Loop and Helix Substitutions in a Minibinder Against an N-Acetyltransferase

The target is a protein N-acetyltransferase of the RimJ/RimL family from Actinomycetes.

Target sequence: MGEIHAESWRAAYAPFFAPEFFAEAVRRRRGRWRGVLAEDKGTAMLAASDGRPLAFSYFGSSPTRLESAEIFGFYGHPDGWGSGVANALVTASLHRIREKGFRRVHLWTLRDTPQSRRFYAKSGFVESGAARGHDFGDGNLIEQVEYELIFR

Starting minibinder sequence: MPRRIEVKESEDDPEEALRLARAFARTVVRSALAAGRSVEDFLGPLSSSDELMELALEEVEEEES

Co-folded model of the target and the binder:
Amino acid sequence: MGEIHAESWRAAYAPFFAPEFFAEAVRRRRGRWRGVLAEDKGTAMLAASDGRPLAFSYFGSSPTRLESAEIFGFYGHPDGWGSGVANALVTASLHRIREKGFRRVHLWTLRDTPQSRRFYAKSGFVESGAARGHDFGDGNLIEQVEYELIFR
Amino acid sequence: MPRRIEVKESEDDPEEALRLARAFARTVVRSALAAGRSVEDFLGPLSSSDELMELALEEVEEEES
């Protein structure tokens, strides 16, 4: 059961990236993350199961949606699938976003990742209807769709 | 077997945010190395963000030096 989940994550991910693209993307972007995390007003959260870090989120004020937070990244390690760690992390992230005074939060996820889209839907997000192309630095545009949650 | 799930927050400290990101990336790198797979194969679905990818590749570089 756990091996099947790990293999499906790898299979779902492989079509979007070639290995040589990874190496070149890293060379172009080395150091960028340190600047973003060090300077930005964002908040990181980490969920661990029995001391092992298995999910990570980063969120802050949205640069594109007024009075909204944005989850800039939400990642789950395959060994944490089915463990409740991703659910704990999204719940804690949303609670913190609400505590900071935001009435709304949005995120972008890849159109062709149905597992992620189901996760956000189960977590209370709905599709806004917006879509965009995203360039990972190789000239290919990969479609993202927007999910949003309005607190009440 | 009971699980304990703990959530940590950077609490508006950018250095803590980086430490949390690196802790997650290290877990990914260790799993990829243990499975004999590339880090890219093991990242799982990314929501178009480059950030985890960059951190994971930094951890591979540190492990190999």
């Amino acid at each position: 059961m756990g091996e099947i989940h790990a293999e499906s994550w790898r299979a779902a991910y492989a079509p979007f990236f070639a290995p040589e693209f990874f190496a070149e993307a890293v060379r172009r972007r080395r150091g960028r993350w340190r600047g973003v995390l060090a300077e930005d007003k964002g908040t990181a959260m980490l969920a661990a199961s029995d001391g092992r870090p298995l999910a990570f989120s980063y969120f802050g004020s949205s640069p594109t949606r007024l009075e909204s937070a944005e989850i800039f990244g939400f990642y789950g390690h395959p060994d944490g699938w089915g463990s409740g760690v991703a659910n704990a992390l999204v719940t804690a992230s949303l609670h913190r976003i609400r505590e900071k005074g935001f009435r709304r939060v949005h995120l972008w996820t890849l159109r062709d990742t149905p597992q992620s889209r189901r996760f956000y839907a189960k977590s209370g997000f709905v599709e806004s209807g917006a879509a965009r192309g995203h360039d990972f630095g190789d000239g290919n545009l990969i479609e993202q769709v927007e999910y949003e949650l309005i607190f009440r | 077997m009971p699980r304990r799930i703990e959530v940590k927050e950077s609490e508006d400290d950018p250095e803590e945010a980086l430490r949390l990101a690196r802790a997650f990336a290290r877990t990914v790198v260790r799993s990829a190395l243990a499975a004999g797979r590339s880090v890219e194969d093991f990242l799982g679905p990314l929501s178009s963000s480059d950030e985890l990818m960059e951190l994971a590749l930094e951890e591979v570089e540190e492990e190999e030096s």

Every structure and binding effect described here came from computation; none was measured in the laboratory.

1. The first variant combined R4H, S10R and T27L. In the template, the binder's Arg4, in a loop, paired backbone to backbone with target Asp50. Ser10, also in a loop, hydrogen-bonded to Ala44 through both its backbone and its side chain. Thr27, on the first helix, packed against Arg52 and hydrogen-bonded to the backbone of Pro53. R4H, S10R and T27L together are likely a large setback. The complex could not be modelled with confidence, so no new contacts can be read. One plausible reason is that leucine cannot replace threonine's side-chain hydrogen bond, but the three substitutions were not separated. The template stayed as it was.

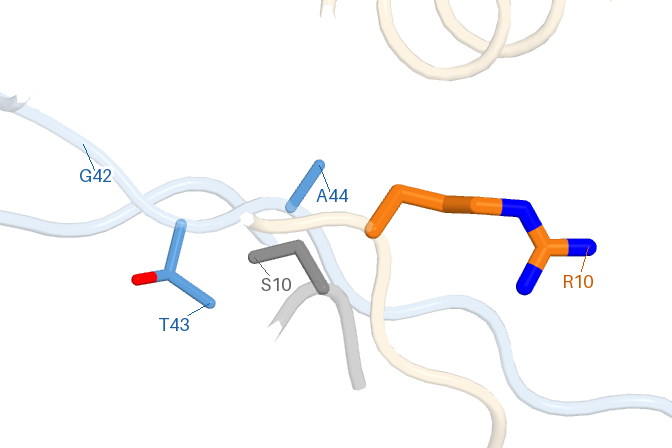
Close-up of S10R, with the old side chain in gray, the new one in orange and target residues Gly42, Thr43 and Ala44 in blue. Throughout, dashed lines are the polar contacts of just the one model drawn; the text follows the consensus of the predictions, so the two can differ.

2. The next variant carried R4I, G44K and S48F. Arg4 made the same backbone pairing with target Asp50. Gly44 and Ser48, both in the loop between the binder's helices, made only slight contacts, Gly44 with Trp9 and Tyr13, and Ser48 with Arg132, His134 and Gln144. Binding was evaluated for R4I, G44K and S48F, which were predicted to hurt binding badly. The binder settled in a different position, where Ile4 packed against Ala47, Ala88, Leu89 and Ala92, Phe48 against Phe56, and Lys44 only grazed Phe136. The two large nonpolar side chains may have favored this other placement. The template was kept.

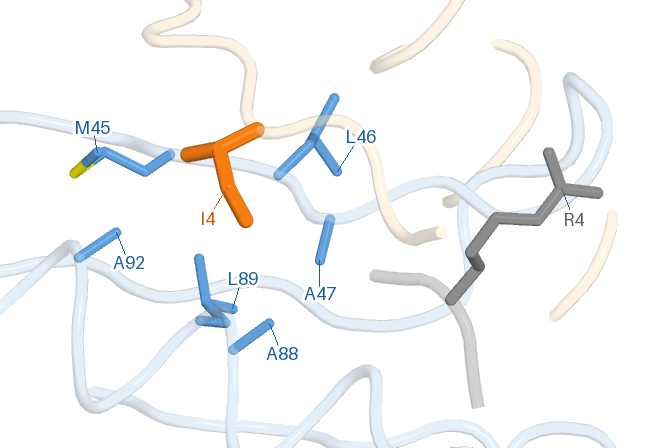
Close-up of R4I, with the old binder laid onto the new pose and target residues Met45, Leu46, Ala47, Ala88, Leu89 and Ala92 shown.

3. S38P, L46P and S47A all fell in the same long loop. Ser38 had no steady target contact, Leu46 packed against Tyr75, and the backbone of Ser47 hydrogen-bonded to Gln144. The variant with S38P, L46P and S47A showed improved predicted binding to the target. The pose shifted: Pro46 now packed against Phe74, Ser116 and Phe119, and Ala47 against Gln115, while Pro38 still touched nothing steadily. Small nonpolar side chains probably suited this partly aromatic surface, though the gain belongs to the set and not to any one member. All three substitutions were carried into the template.

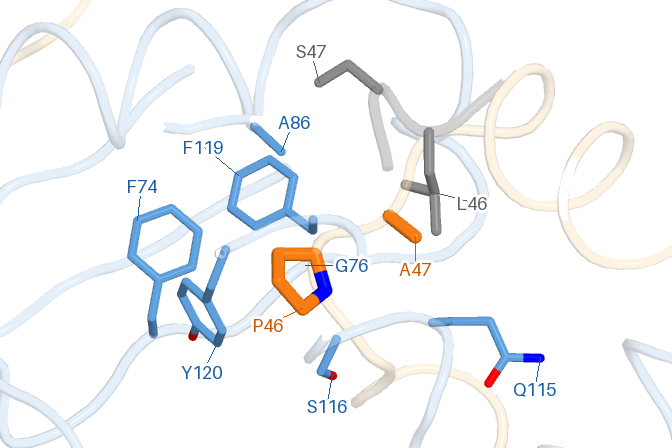
Close-up of L46P and S47A, with the old binder laid onto the new pose and target residues including Phe74, Gln115, Ser116 and Phe119 shown.

4. R3N, L43M and L55F were tried on the updated template. Arg3, near the start of the binder, packed against Ser83; Leu43, in the long loop, packed against Tyr75; Leu55, on the second helix, had no steady contact. R3N, L43M and L55F together are likely a wash. Asn3 made only light contacts, Met43 kept Tyr75 and gained backbone pairing with Gly76, and Phe55 packed against Trp33 and Arg34. Meanwhile, Pro46 lost its packing on Phe74 and Phe119. Gains and losses may have cancelled out. None of the three was carried forward.

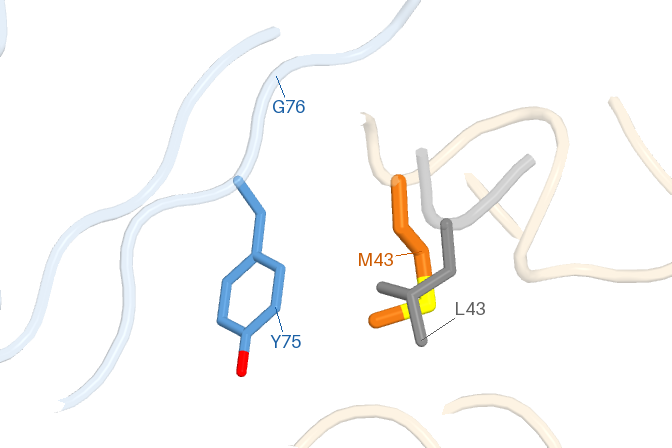
Close-up of L43M, with target residues Tyr75 and Gly76 shown.

5. This variant paired D41E, in the long loop, with E54A, on the second helix. Asp41 lightly touched Arg10 and Pro78, and Glu54 had no steady contact. Binding was evaluated for D41E and E54A, which were predicted to help binding. Glu41 still only brushed Pro78, and Ala54 touched nothing steadily, so their own contacts do not explain the gain. The pose shifted, however: the binder's Arg3 packed against target Asp50, Leu43 paired with the backbone of Gly76, and Leu52 reached Tyr58. These changes elsewhere may account for the improvement. Both substitutions joined the template.

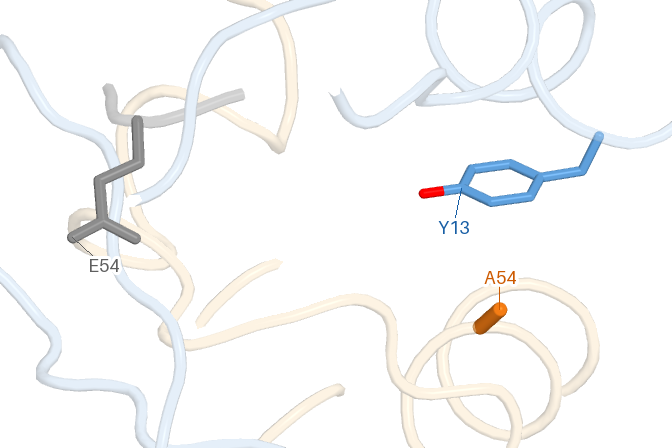
Close-up of E54A, with the old binder laid onto the new pose and target residue Tyr13 shown.

6. K8F, L18D and F24H came next. Lys8, on the binder's strand, paired with Leu46 through its backbone. Leu18, on the first helix, lightly touched Arg34. Phe24, on the same helix, packed against Leu54, Ala55, Phe56, Tyr75 and His77. The variant with K8F, L18D and F24H showed greatly reduced predicted binding to the target. Phe8 kept the backbone pairing and packed against Leu46, and Asp18 gained a salt bridge with Arg34. His24, though, kept only Ala55 and Phe56. Histidine is smaller and more polar than phenylalanine, which probably suited this largely nonpolar site less well. The template was unchanged.

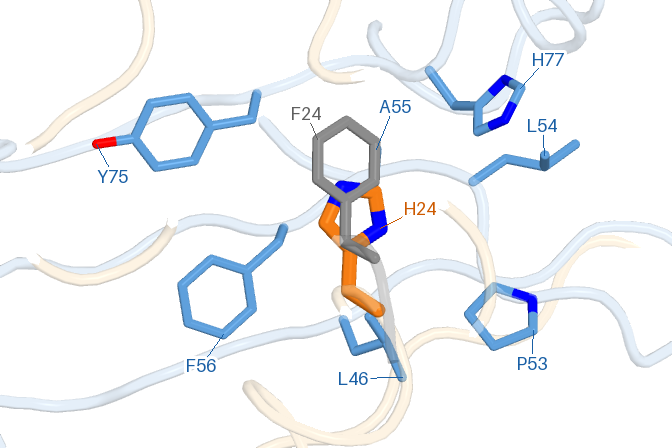
Close-up of F24H, with target residues Leu46, Pro53, Leu54, Ala55, Phe56, Tyr75 and His77 shown.

7. S31N changed the first helix, while L52D and E59L changed the second. Ser31 hydrogen-bonded to His77, Leu52 packed against Tyr58, and Glu59 packed against Arg30. S31N, L52D and E59L together are likely a large setback. Asn31 kept the bond to His77 and added one to Asp79, and Leu59 packed against Trp33. Asp52 left Tyr58 and lay against Val36. A charged side chain in place of a nonpolar one is a plausible cause, although the other two substitutions were present as well. The template was retained.

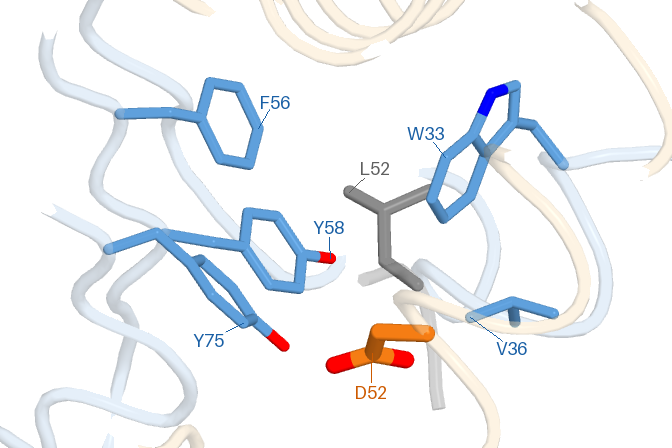
Close-up of L52D, with target residues Trp33, Val36, Phe56, Tyr58 and Tyr75 shown.

8. I5V trimmed a strand residue, and S48P and S49P altered the long loop. Ile5 packed against Gly84 and Val85. Ser48 lightly touched several residues, including Phe72 and Tyr75, and Ser49 grazed Phe72. Binding was evaluated for I5V, S48P and S49P, which were predicted to help binding. Val5 kept Val85, Pro48 packed against Phe136, and Pro49 made only slight contact with Tyr75. Elsewhere, Val7 packed against Ala92. The nonpolar match between Pro48 and Phe136 may have contributed, but the three effects cannot be divided. All three entered the template.

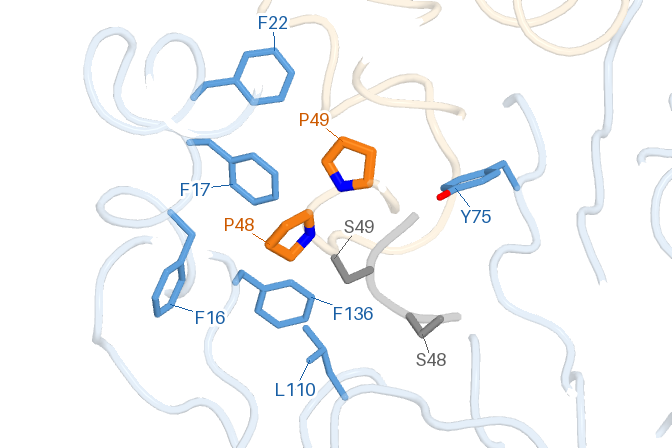
Close-up of S48P and S49P, with the old binder laid onto the new pose and target residues including Phe72's neighbor Tyr75, Leu110 and Phe136 shown.

9. G44I and D50Y were both loop substitutions. Gly44 paired with the backbone of Gly76. The binder's Asp50 hydrogen-bonded to Tyr75 through its backbone and made a further hydrogen bond to the same residue. The variant with G44I and D50Y showed greatly reduced predicted binding to the target. Ile44 kept its backbone pairing and packed against Pro78, Trp81 and Gln115, but Tyr50 moved onto Phe16 and Phe17. The loss of Asp50's polar contacts with Tyr75 is a likely contributor. Neither substitution was adopted.

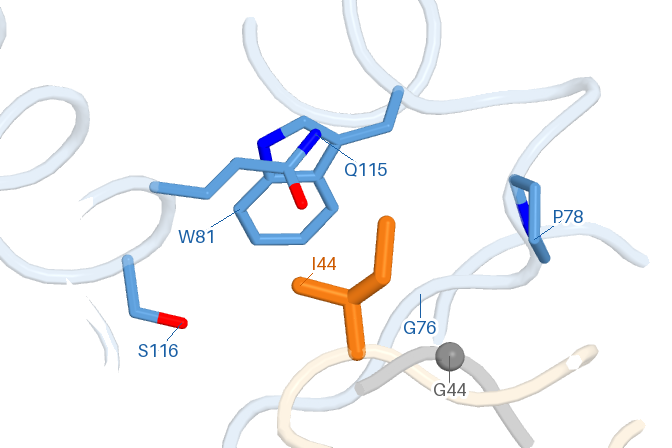
Close-up of G44I, with target residues Gly76, Pro78, Trp81, Gln115 and Ser116 shown.

10. R3K, V28M and F42Y were all conservative substitutions. Arg3 packed against target Asp50 and formed a salt bridge with it, Val28 on the first helix lightly touched His77, and Phe42 in the long loop packed against His77 and Pro78. R3K, V28M and F42Y together are likely a large setback. Lys3 still packed against Asp50 but lost the salt bridge, Met28 remained a light contact, and Tyr42 kept both of phenylalanine's partners. The lost charge pairing may have mattered, yet the contacts do not fully explain so large a drop. The template was kept.

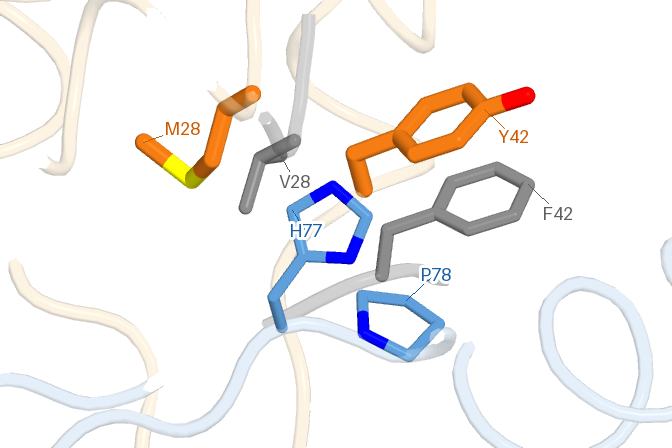
Close-up of F42Y and V28M, with target residues His77 and Pro78 shown.

11. V28I, P38K and E58L touched the first helix, the long loop and the second helix. Val28 grazed His77, Pro38 had no steady contact, and Glu58 lightly touched Val26 and Arg30. Binding was evaluated for V28I, P38K and E58L, which were predicted to hurt binding badly. Ile28 now packed against His77, and Leu58 against Tyr13 and Val26, while Lys38 barely reached Phe16. Phe24 lost His77, and the binder's Asp50 lost a hydrogen bond to Tyr75. Those losses may have outweighed the added nonpolar contact. None of the three was retained.

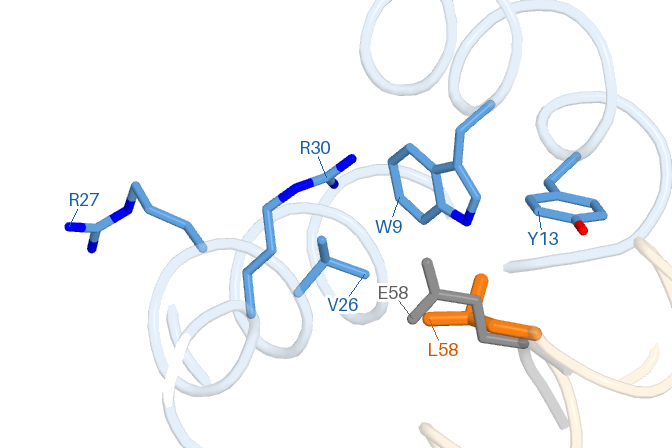
Close-up of E58L, with target residues Trp9, Tyr13, Val26, Arg27 and Arg30 shown.

12. R37Q, D50T and E51K were combined. Arg37 had no steady contact, the binder's Asp50 held its hydrogen bonds to Tyr75, and Glu51, at the start of the second helix, formed a salt bridge with Arg32 and packed against Trp33. The variant with R37Q, D50T and E51K showed reduced predicted binding to the target. Gln37 and Thr50 had no steady contacts, and Lys51 only grazed Val36. Replacing a negative charge with a positive one near the target's arginines probably hurt, alongside the loss of Asp50's bonds. The template stood.

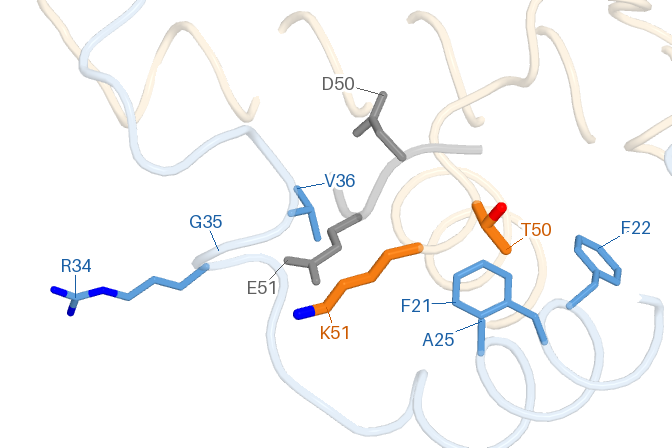
Close-up of D50T and E51K, with the old binder laid onto the new pose and target residues including Phe22, Arg34 and Val36 shown.

13. F24L returned to the center of the first helix, accompanied by E58D on the second. Phe24 packed against Leu54, Ala55, Phe56, Tyr75 and His77, and Glu58 lightly touched Val26 and Arg30. F24L and E58D together are likely a large setback. Leu24 kept every partner except His77, and Asp58 gained a salt bridge with Arg30. Leucine is smaller than phenylalanine and lacks its aromatic ring, which may explain the poorer fit. Neither substitution was carried forward.

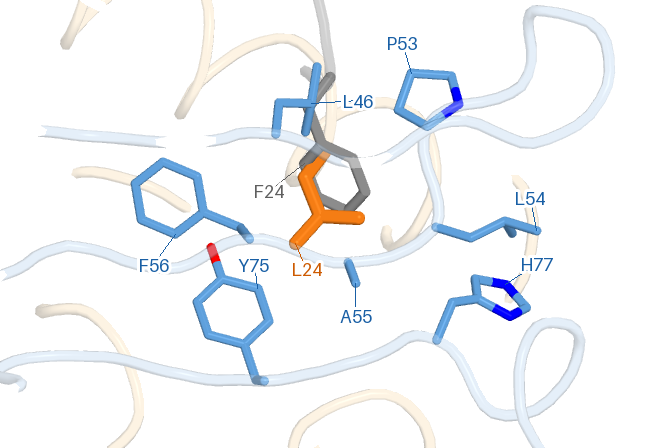
Close-up of F24L, with target residues Leu46, Pro53, Leu54, Ala55, Phe56, Tyr75 and His77 shown.

14. L20Y, E40D and E61I were spread over the first helix, the long loop and the second helix. Leu20 packed against Leu46, Glu40 lightly touched Trp9, and Glu61 had no steady contact. Binding was evaluated for L20Y, E40D and E61I, which were predicted neither to help nor to hurt binding. Tyr20 kept Leu46 and added Phe56, Asp40 hydrogen-bonded to Trp9, and Ile61 packed against Phe22. The contacts do not show why these additions brought no gain. The template remained unchanged.

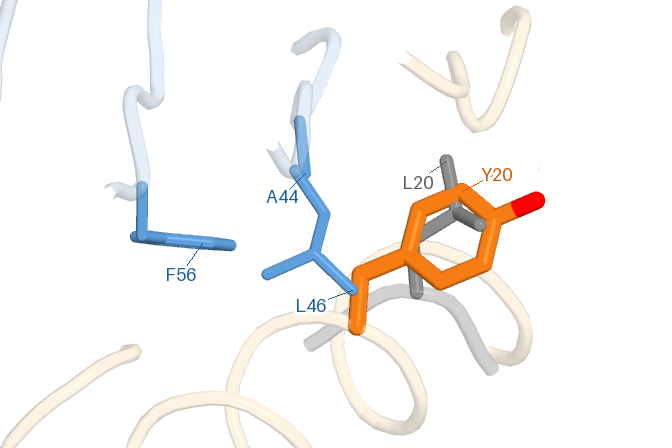
Close-up of L20Y, with target residues Ala44, Leu46 and Phe56 shown.

15. V5E, A23V and E51R followed. Val5 packed against Val85, Ala23 on the first helix lightly touched Leu46 and Pro53, and Glu51 held its salt bridge with Arg32 and its packing on Trp33. The variant with V5E, A23V and E51R showed reduced predicted binding to the target. Glu5 made only light contacts, Val23 packed against Pro53, and Arg51 moved onto Val36. As with E51K, a positive charge replaced a negative one near arginines, a probable but not isolated cause. The template was kept.

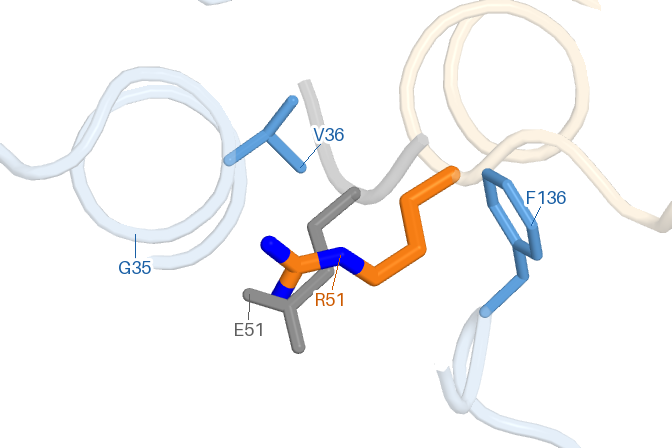
Close-up of E51R, with the old binder laid onto the new pose and target residues Gly35, Val36 and Phe136 shown.

16. K8L, S10N and P46K were tested together. Lys8 paired with the backbone of Leu46, Ser10 hydrogen-bonded to Ala44 and packed against it, and Pro46 lightly touched Leu110 and Thr113. K8L, S10N and P46K together are likely a large setback. Leu8 kept its pairing, and Asn10 kept its hydrogen bonds but lost the packing. Lys46 hydrogen-bonded to the backbone of Ala12 and packed against Tyr13 and Phe16. The binder's Asp50 lost its backbone bond to Tyr75, and Leu52 lost Tyr58. A long, charged side chain may have disturbed the loop's fit. None of the three was adopted.

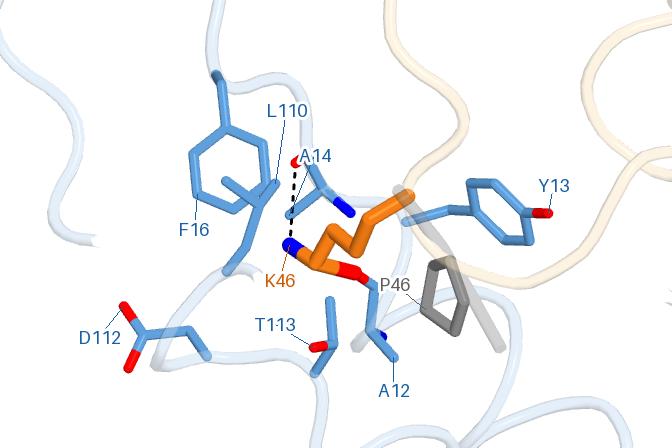
Close-up of P46K, with target residues including Ala12, Tyr13, Phe16 and Thr113 shown.

The best design was therefore the template set by I5V, S48P and S49P, which also carried S38P, L46P, S47A, D41E and E54A. Its predicted binding was far better than that of the starting design.

Best minibinder sequence: MPRRVEVKESEDDPEEALRLARAFARTVVRSALAAGRPVEEFLGPPAPPDELMALALEEVEEEES

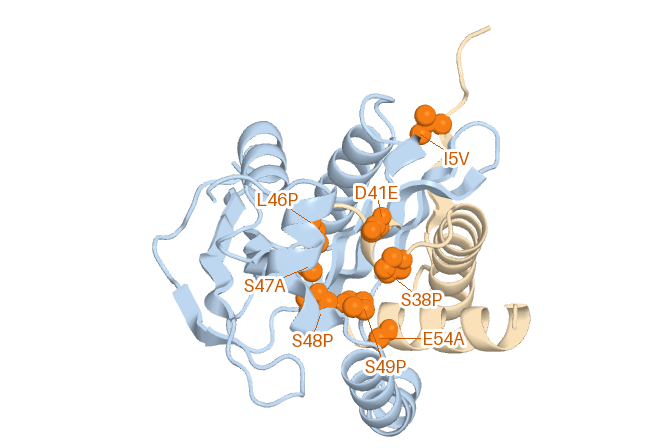
The whole complex, with the target in pale blue, the binder in pale orange and the side chains that differ from the start shown as orange spheres.

What this target wants from a binder, as far as the predictions go, is a nonpolar center with well-placed charges around it. Position 24 is the clearest case: phenylalanine packed among Leu54, Ala55, Phe56, Tyr75 and His77, and both histidine and leucine came with large predicted losses, though never alone. Position 52 appears to favor a nonpolar side chain near Tyr58, since aspartate accompanied a large loss.

The predictions favor a negative charge at position 51, facing Arg32; lysine and arginine both coincided with weaker predicted binding. They also favor aspartate at position 50, bonded to Tyr75, over tyrosine or threonine. Arginine at position 3 can pair with target Asp50, but its value is less certain: asparagine was tolerated before that salt bridge had formed, while lysine appeared in a much weaker variant after it had.

Along the edge strand, backbone pairing with Ala44, Leu46, Ala48 and Asp50 recurred in the best design, and serine at position 10 added a side-chain bond to Ala44. In the long loop, the predictions favor small nonpolar residues at positions 46 to 49, as part of sets that improved together. It seems wise to avoid lysine at 46, positive charge at 51 and polar or smaller replacements at 24. New contacts alone are a poor guide, because several variants gained them and were still predicted to bind no better, or worse.